The target is flavin-dependent thymidylate synthase from Campylobacterales.

Target sequence: MEVICKHYTPLDIASQAIRTCWQSFEYSDDGGCKDKELIHRVGNIFRHSSTLEHLYYNFEIKGLSRGALQELSRHRIASLSVKSSRYTLRELKEVESFLPLNETNLERAKEFLVFVDNEKVNAMSVLALENLRILLSEHNIKNDLAKYAMPESYKTHLAYSINARSLQNFLTLRSSNKALKEMQDLAKALFDALPGEHQYLFEDCLKH

Starting minibinder: SEEEETNRRIKELIDKLVEQAANHEDPGKKPSFQGMLIGFMTKLLKALKNPEKLKEILEKYERYYDEVANS

The predicted pose of the binder on its target:
Amino acid sequence: MEVICKHYTPLDIASQAIRTCWQSFEYSDDGGCKDKELIHRVGNIFRHSSTLEHLYYNFEIKGLSRGALQELSRHRIASLSVKSSRYTLRELKEVESFLPLNETNLERAKEFLVFVDNEKVNAMSVLALENLRILLSEHNIKNDLAKYAMPESYKTHLAYSINARSLQNFLTLRSSNKALKEMQDLAKALFDALPGEHQYLFEDCLKH
Amino acid sequence: SEEEETNRRIKELIDKLVEQAANHEDPGKKPSFQGMLIGFMTKLLKALKNPEKLKEILEKYERYYDEVANS
């Protein structure tokens, strides 16, 4: 799985807004910060700024399974642009058979499929890939019909756009040991792809 | 009181972060005082009514500040 942060909102505007508000607080006649007033004023600064909702990240995700993509699509406060299976399936028309299921052909199949920690499941996925290859290359079945034979493990490629608040929620939920393993890997990969100066916004989201 | 001391330390850390964030050019992919300021303020907002969590967040970001300031 590859994740690249293609574009992100620079922190400078948000940081400058915070600094300006804080400096205005320091120059007021109320200039002193006592007890509960300090915390309430910090809260006011942030509530009016909507800082997290204005920070956006545009990721490119390669090698996420169709099954994991289904899980990802449940996070509705994000935008997905998935490369169409009509174009993806063209790659199978010119490849050799994946049979017999030997070490060489299983390794070739990893270009197209996400493998899991179970050899029987992986073998069945490769057989499904071979049947799909036969439909496309030998029977010339239209991609719109052949896609119904795609295994859940087939790799996808997408653009994923999400704001910082939604990304915090995603990382917190999907980095848990209760989430699908591939989704835990995606959460880690998204975090690792972030600009280093943004990491303090998300560091606590991965601690379970 | 312990609450008053915690609030004093919070103000002191924000003052330091504001000063450093204004005086440093962002390094791009490395941790920065700008990101640390935003992160700290955001976490404070979520913990406004929980004194134990406020103290935990404060201690964590005081360590982060020292690590970045000494590197």

All structures and outcomes here are computed predictions, not experimental measurements.

The first step changes binder aspartate 15 to asparagine in helix 1 and valine 68 to isoleucine in helix 3. Asp15 hydrogen-bonds to target Trp22 near the like-charged target Glu26, while Val68 grazes target Tyr200. Predicted binding is on par with the starting design, which remains the template for further edits. Asn15 keeps the hydrogen bond and Ile68 finds no lasting contact, so relieving the charge repulsion seems to buy little.

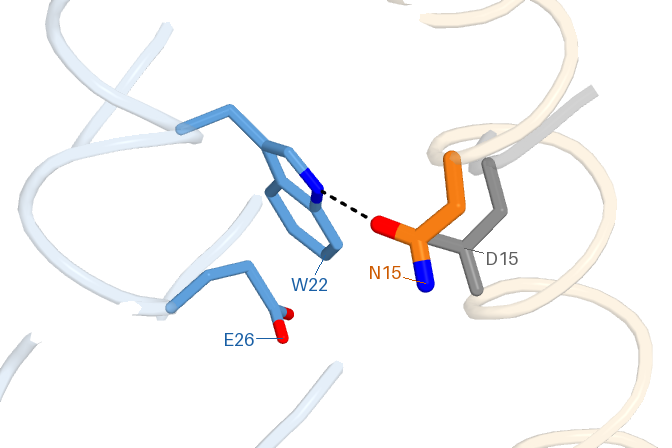
Aspartate 15 to asparagine, with the old side chain gray, the new one orange, and target Trp22 and Glu26 blue. The close-ups each come from a single predicted structure, whose polar contacts are dashed; some don't hold up in repeat predictions, and the text doesn't count them.

Next, binder glutamate 3, a helix 1 residue without a steady partner, goes to tyrosine. The edit is predicted to be neutral. Tyr3 rests on target Lys36, but contacts elsewhere both form and break, perhaps cancelling out.

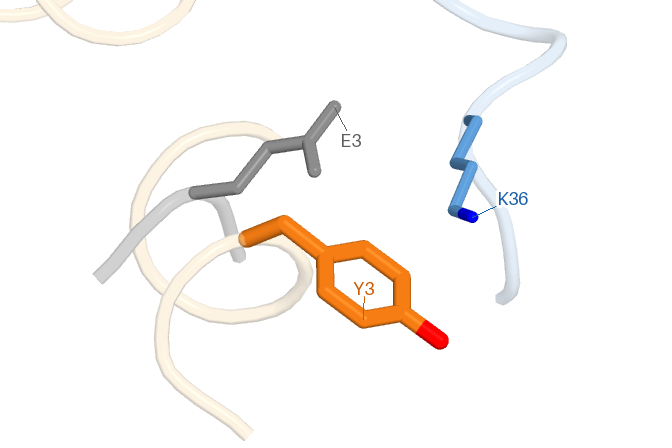
Glutamate 3 to tyrosine, beside target Lys36.

Isoleucine 38 to alanine trims a helix 2 side chain nestled among target Leu11, Ala14, Ser15, Ile18 and Leu201. This variant is expected to bind far less tightly than the template. It cannot be placed reliably on the target, probably because a methyl group cannot fill this largely hydrophobic pocket.

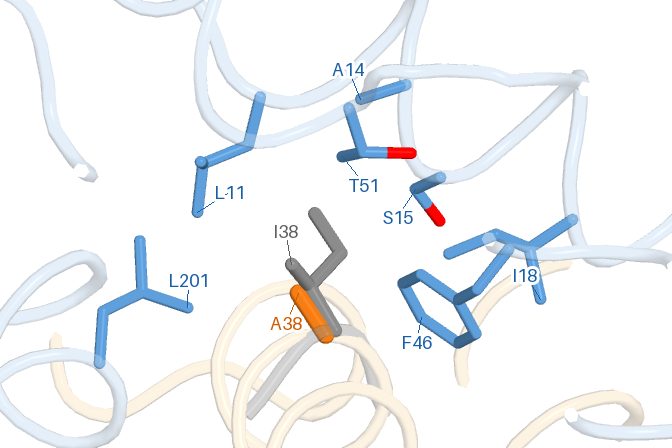
Isoleucine 38 to alanine, overlaid on the earlier pose among target Leu11, Ala14, Ser15, Ile18 and Leu201.

Valine 18 to tyrosine alters helix 1 where it lies against target Arg19 and Trp22. Computed binding is much weaker. No trustworthy complex emerges, and I suspect the ring is too large for the space valine occupies.

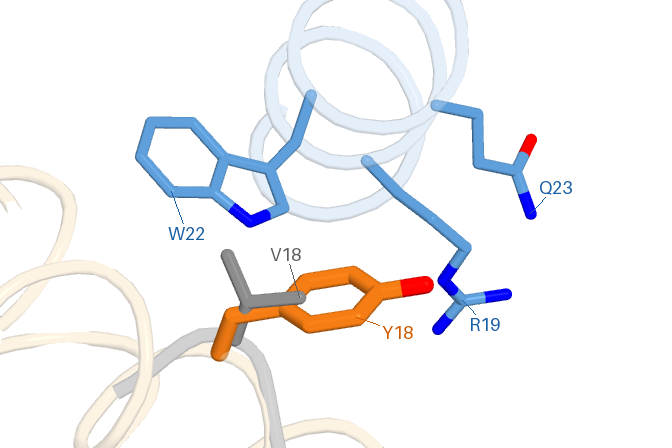
Valine 18 to tyrosine, with target Arg19, Trp22 and Gln23.

Asparagine 7 to aspartate comes paired with threonine 42 to tryptophan. In helix 1, Asn7 hydrogen-bonds to the backbone of target Asp35; in helix 2, Thr42 brushes target Phe46, Leu52 and Gln168. The binder shows a large predicted loss in affinity and has no dependable pose. Repulsion from target Asp35 or crowding by the indole could each be responsible.

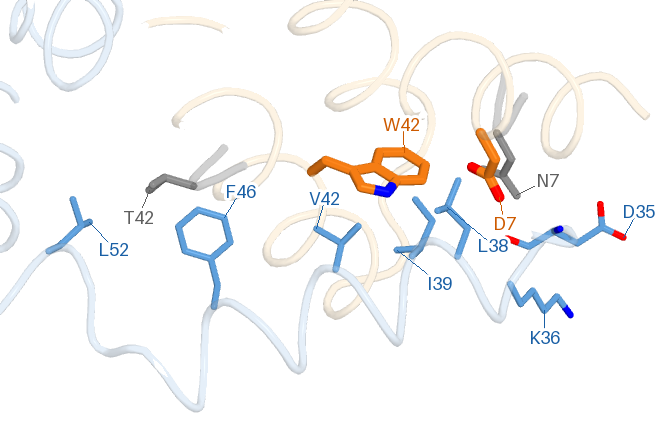
Asparagine 7 to aspartate and threonine 42 to tryptophan, overlaid on the earlier pose near target Asp35, Phe46 and Leu52.

Binder leucine 44 to glutamine, in helix 2, and leucine 54 to tyrosine, in helix 3, replace residues touching target Val42 and Ile39 respectively. Modelled binding is far worse than the template's. The new contacts are uncertain, but this aliphatic patch may suit a polar amide or a bulky phenol poorly.

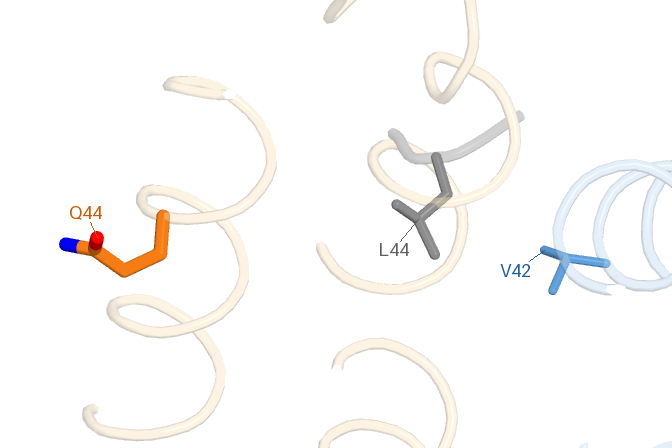
Leucine 44 to glutamine, overlaid on the earlier pose beside target Val42.

Aspartate 26 to lysine reverses the charge of a binder loop residue with no regular target contact. The predicted effect is neutral, and the template stands. Lys26 also stays clear of the target, which probably explains the indifference.

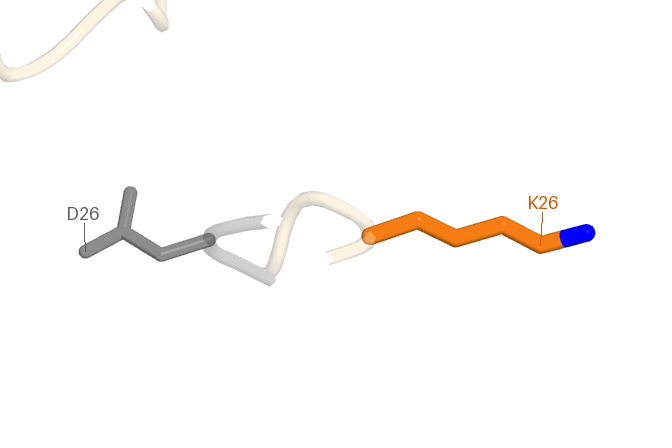
Aspartate 26 to lysine, with the old binder overlaid on the new pose and no target residue nearby.

Glutamine 34 to arginine and glycine 35 to phenylalanine change neighbors in helix 2. Gln34 hydrogen-bonds to target Asp12 and touches Ser15, while Gly35 skims target Leu11, Glu197, Tyr200 and Leu201. The variant is expected to bind far less tightly, and its placement is unresolved. A ring may not fit where the helix approaches so closely, though the arginine could also contribute.

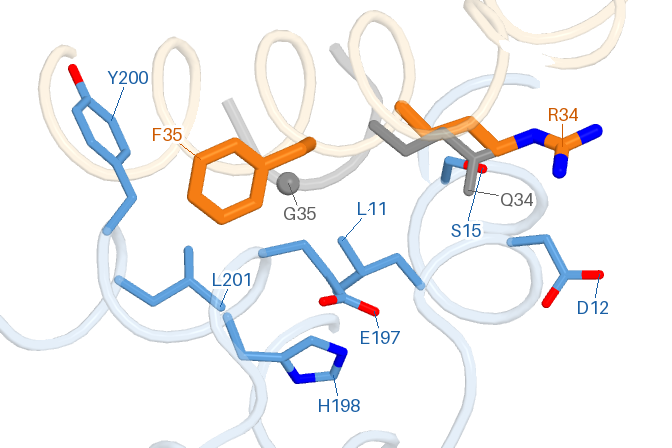
Glutamine 34 to arginine and glycine 35 to phenylalanine, facing target Leu11, Asp12, Ser15, Glu197, Tyr200 and Leu201.

Serine 32 to leucine replaces a helix 2 residue that hydrogen-bonds to target Glu197. Computed binding is far tighter, and this becomes the template. Leu32 lies against target Glu197 and Tyr200, and binder Pro31 now also meets that glutamate, although helix 1 loses some contacts. Burying nonpolar surface here is probably worth more than serine's hydrogen bond.

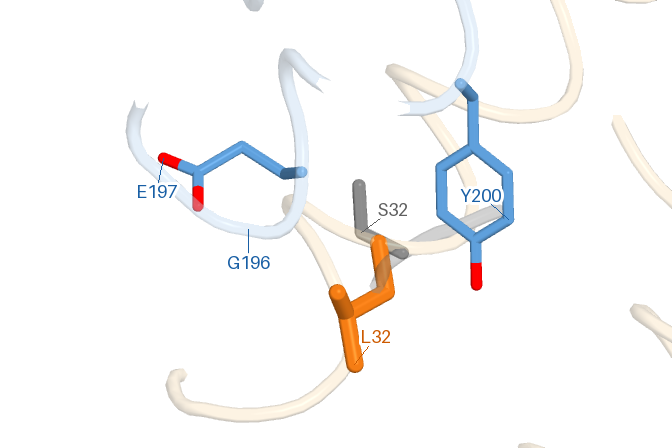
Serine 32 to leucine, against target Gly196, Glu197 and Tyr200.

On this template, helix 2 takes glycine 39 to proline and leucine 44 to methionine. Gly39 lightly touches target Tyr200 and Leu201, and Leu44 now only grazes target Val42. Predicted affinity falls sharply, leaving no reliable complex. Proline, a helix breaker, is the natural suspect, but the methionine cannot be cleared.

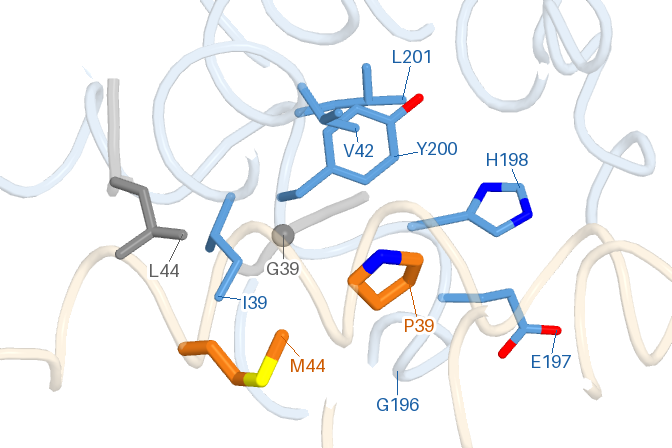
Glycine 39 to proline and leucine 44 to methionine, with target Val42, Tyr200 and Leu201.

Glycine 35 to valine revisits, on its own, the close approach of helix 2 to target Leu11, Glu197, Tyr200 and Leu201. Predicted binding is far worse than the template's. Val35 presses against these residues, but binder Met36, Lys43 and Tyr61 lose contacts with target Tyr200. Even modest bulk seems to wedge the surfaces apart, consistent with the earlier phenylalanine variant.

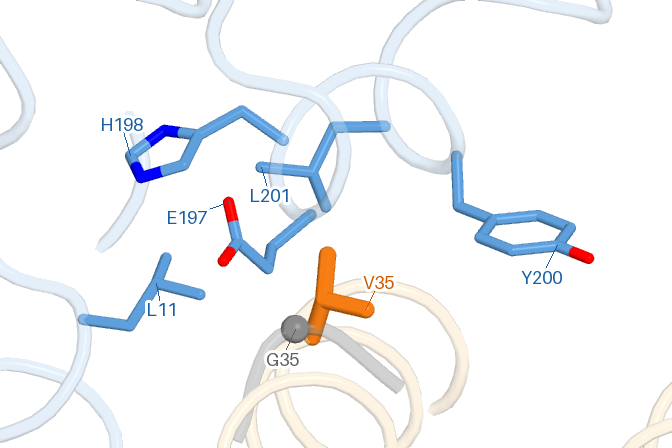
Glycine 35 to valine, among target Leu11, Glu197, Tyr200 and Leu201.

Methionine 36 to serine shortens a helix 2 side chain resting on target Tyr200. The edit is modelled as neutral and is not kept. Ser36 still reaches that ring, so methionine's length appears dispensable.

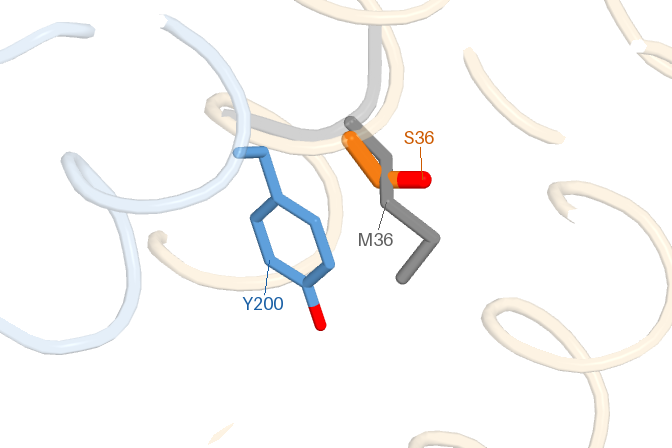
Methionine 36 to serine, beside target Tyr200.

Threonine 42 to serine and leucine 45 to serine come together in helix 2. Both old residues contact target Phe46, and Thr42 also meets target Leu52. The variant is expected to bind more tightly and becomes the template. Both serines still touch target Phe46. Smaller residues may let the helix settle more comfortably, but the contacts neither explain the gain nor assign it to one edit.

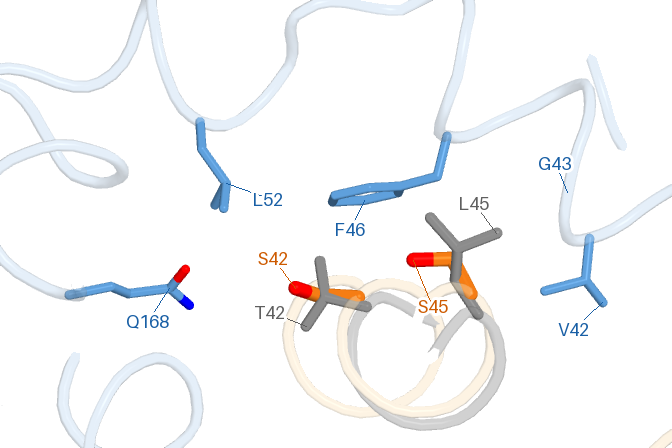
Threonine 42 and leucine 45 to serine, near target Phe46, Leu52 and Gln168.

Valine 18 to tryptophan is combined with tyrosine 64 to arginine. Binder Val18 touches target Arg19, Trp22 and Gln23; Tyr64, in helix 3, leans on target Tyr200 and hydrogen-bonds to Glu203. Computed binding is much weaker. Trp18 retains target Arg19 and Trp22, while Arg64 keeps target Tyr200 and forms a salt bridge with Glu203. These contacts hardly explain the drop, though excess bulk at position 18 would fit the earlier tyrosine result.

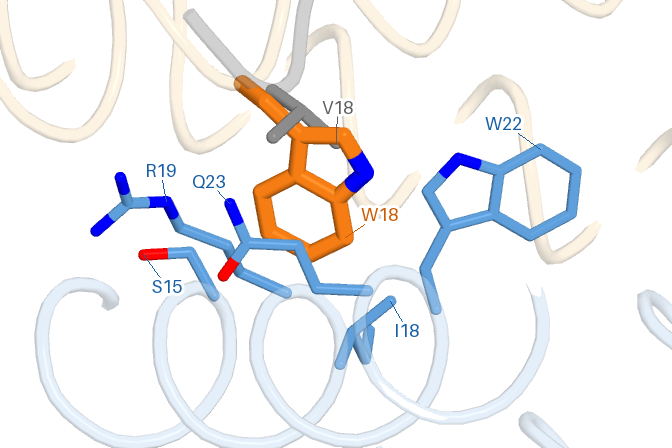
Valine 18 to tryptophan, with target Arg19, Trp22 and Gln23.

Another step changes binder proline 31 to arginine and lysine 49 to aspartate. Pro31, early in helix 2, touches target Glu197, whereas Lys49, in a loop, has no steady partner. Predicted affinity rises, and both edits enter the template. Arg31 forms a salt bridge with target Glu197, and Asp49 grazes target His40. Binder Glu3 also pairs with target Lys36, and binder Ser42 hydrogen-bonds to target Gln168. Better charge complementarity is a plausible cause, though neither edit is tested alone.

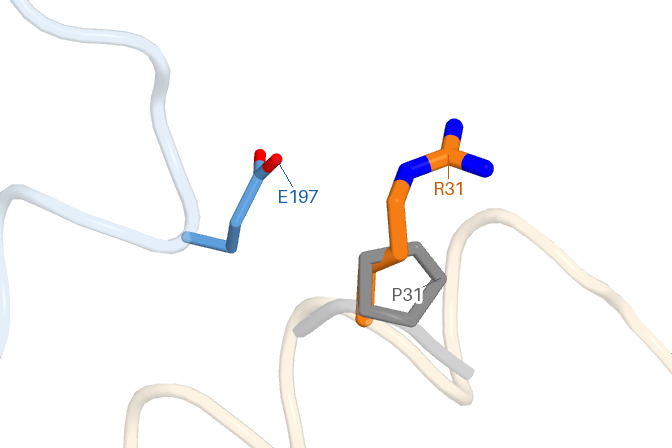
Proline 31 to arginine, beside target Glu197.

Tyrosine 64 to phenylalanine removes the hydroxyl from a binder residue that contacts target Tyr200 and hydrogen-bonds to Glu203. Predicted binding matches that of the template, which is retained. Phe64 loses the hydrogen bond but lies against both target residues, suggesting the hydroxyl adds little.

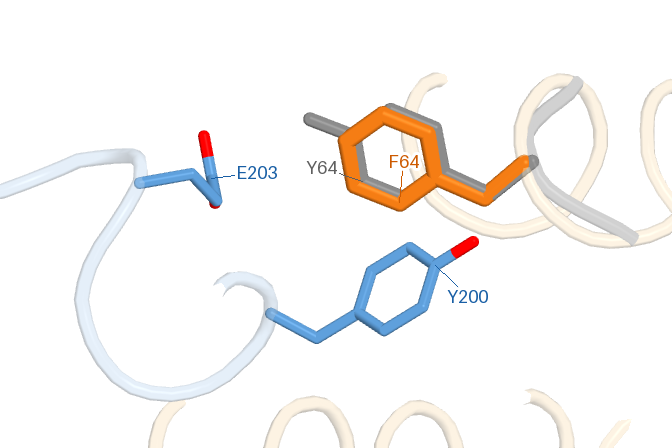
Tyrosine 64 to phenylalanine, with target Tyr200 and Glu203.

Glutamate 4 to alanine accompanies isoleucine 38 to arginine. Binder Glu4, in helix 1, now has no lasting contact, while Ile38 still sits among target Leu11, Ala14, Ser15, Ile18 and Leu201. The pair is predicted to be strongly detrimental and yields no credible pose. As with alanine at position 38, losing the hydrophobic fit is the likely cause, here perhaps compounded by burying a charge.

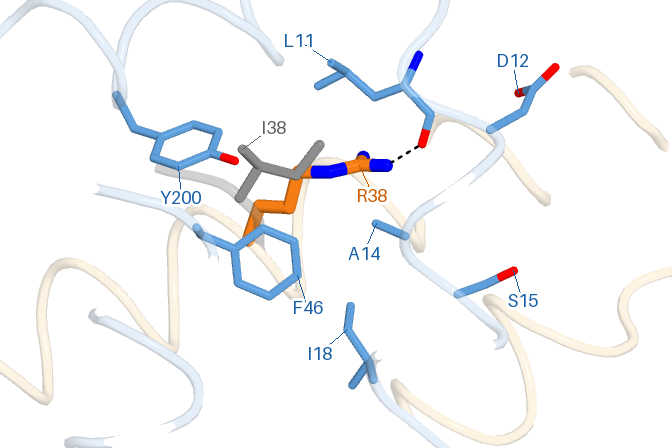
Isoleucine 38 to arginine, among target Leu11, Ala14, Ser15 and Ile18.

The best design carries serine 32 to leucine, threonine 42 to serine, leucine 45 to serine, proline 31 to arginine and lysine 49 to aspartate. It has a confidently modelled interface and is predicted to bind far better than the starting design.

Final sequence: SEEEETNRRIKELIDKLVEQAANHEDPGKKRLFQGMLIGFMSKLSKALDNPEKLKEILEKYERYYDEVANS

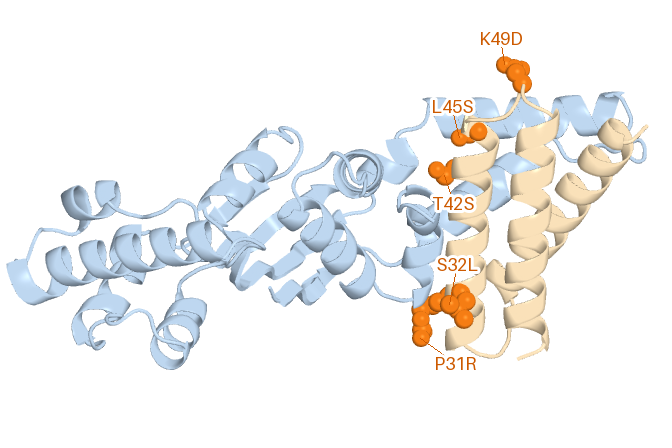
The final complex, with the target pale blue, the binder pale orange and the changed side chains as orange spheres.

The predictions favor a binder anchored by helix 2, with Ile38 filling the pocket around target Leu11, Ile18 and Leu201, Gly35 allowing a close approach, and a hydrophobic Leu32 covering target Glu197 and Tyr200. They also favor serines at binder positions 42 and 45, near target Phe46, and Arg31 opposite target Glu197 together with binder Asp49, each supported only as a pair. On the binder's flanks, a compact Val18 suits target Arg19, and either tyrosine or phenylalanine serves at position 64.

The changes to avoid in the binder are added bulk at 35, large aromatics at 18, and a tiny or charged residue at 38. Proline at 39, tryptophan at 42 and replacements for Leu44 also look risky, though that evidence comes only from combined edits.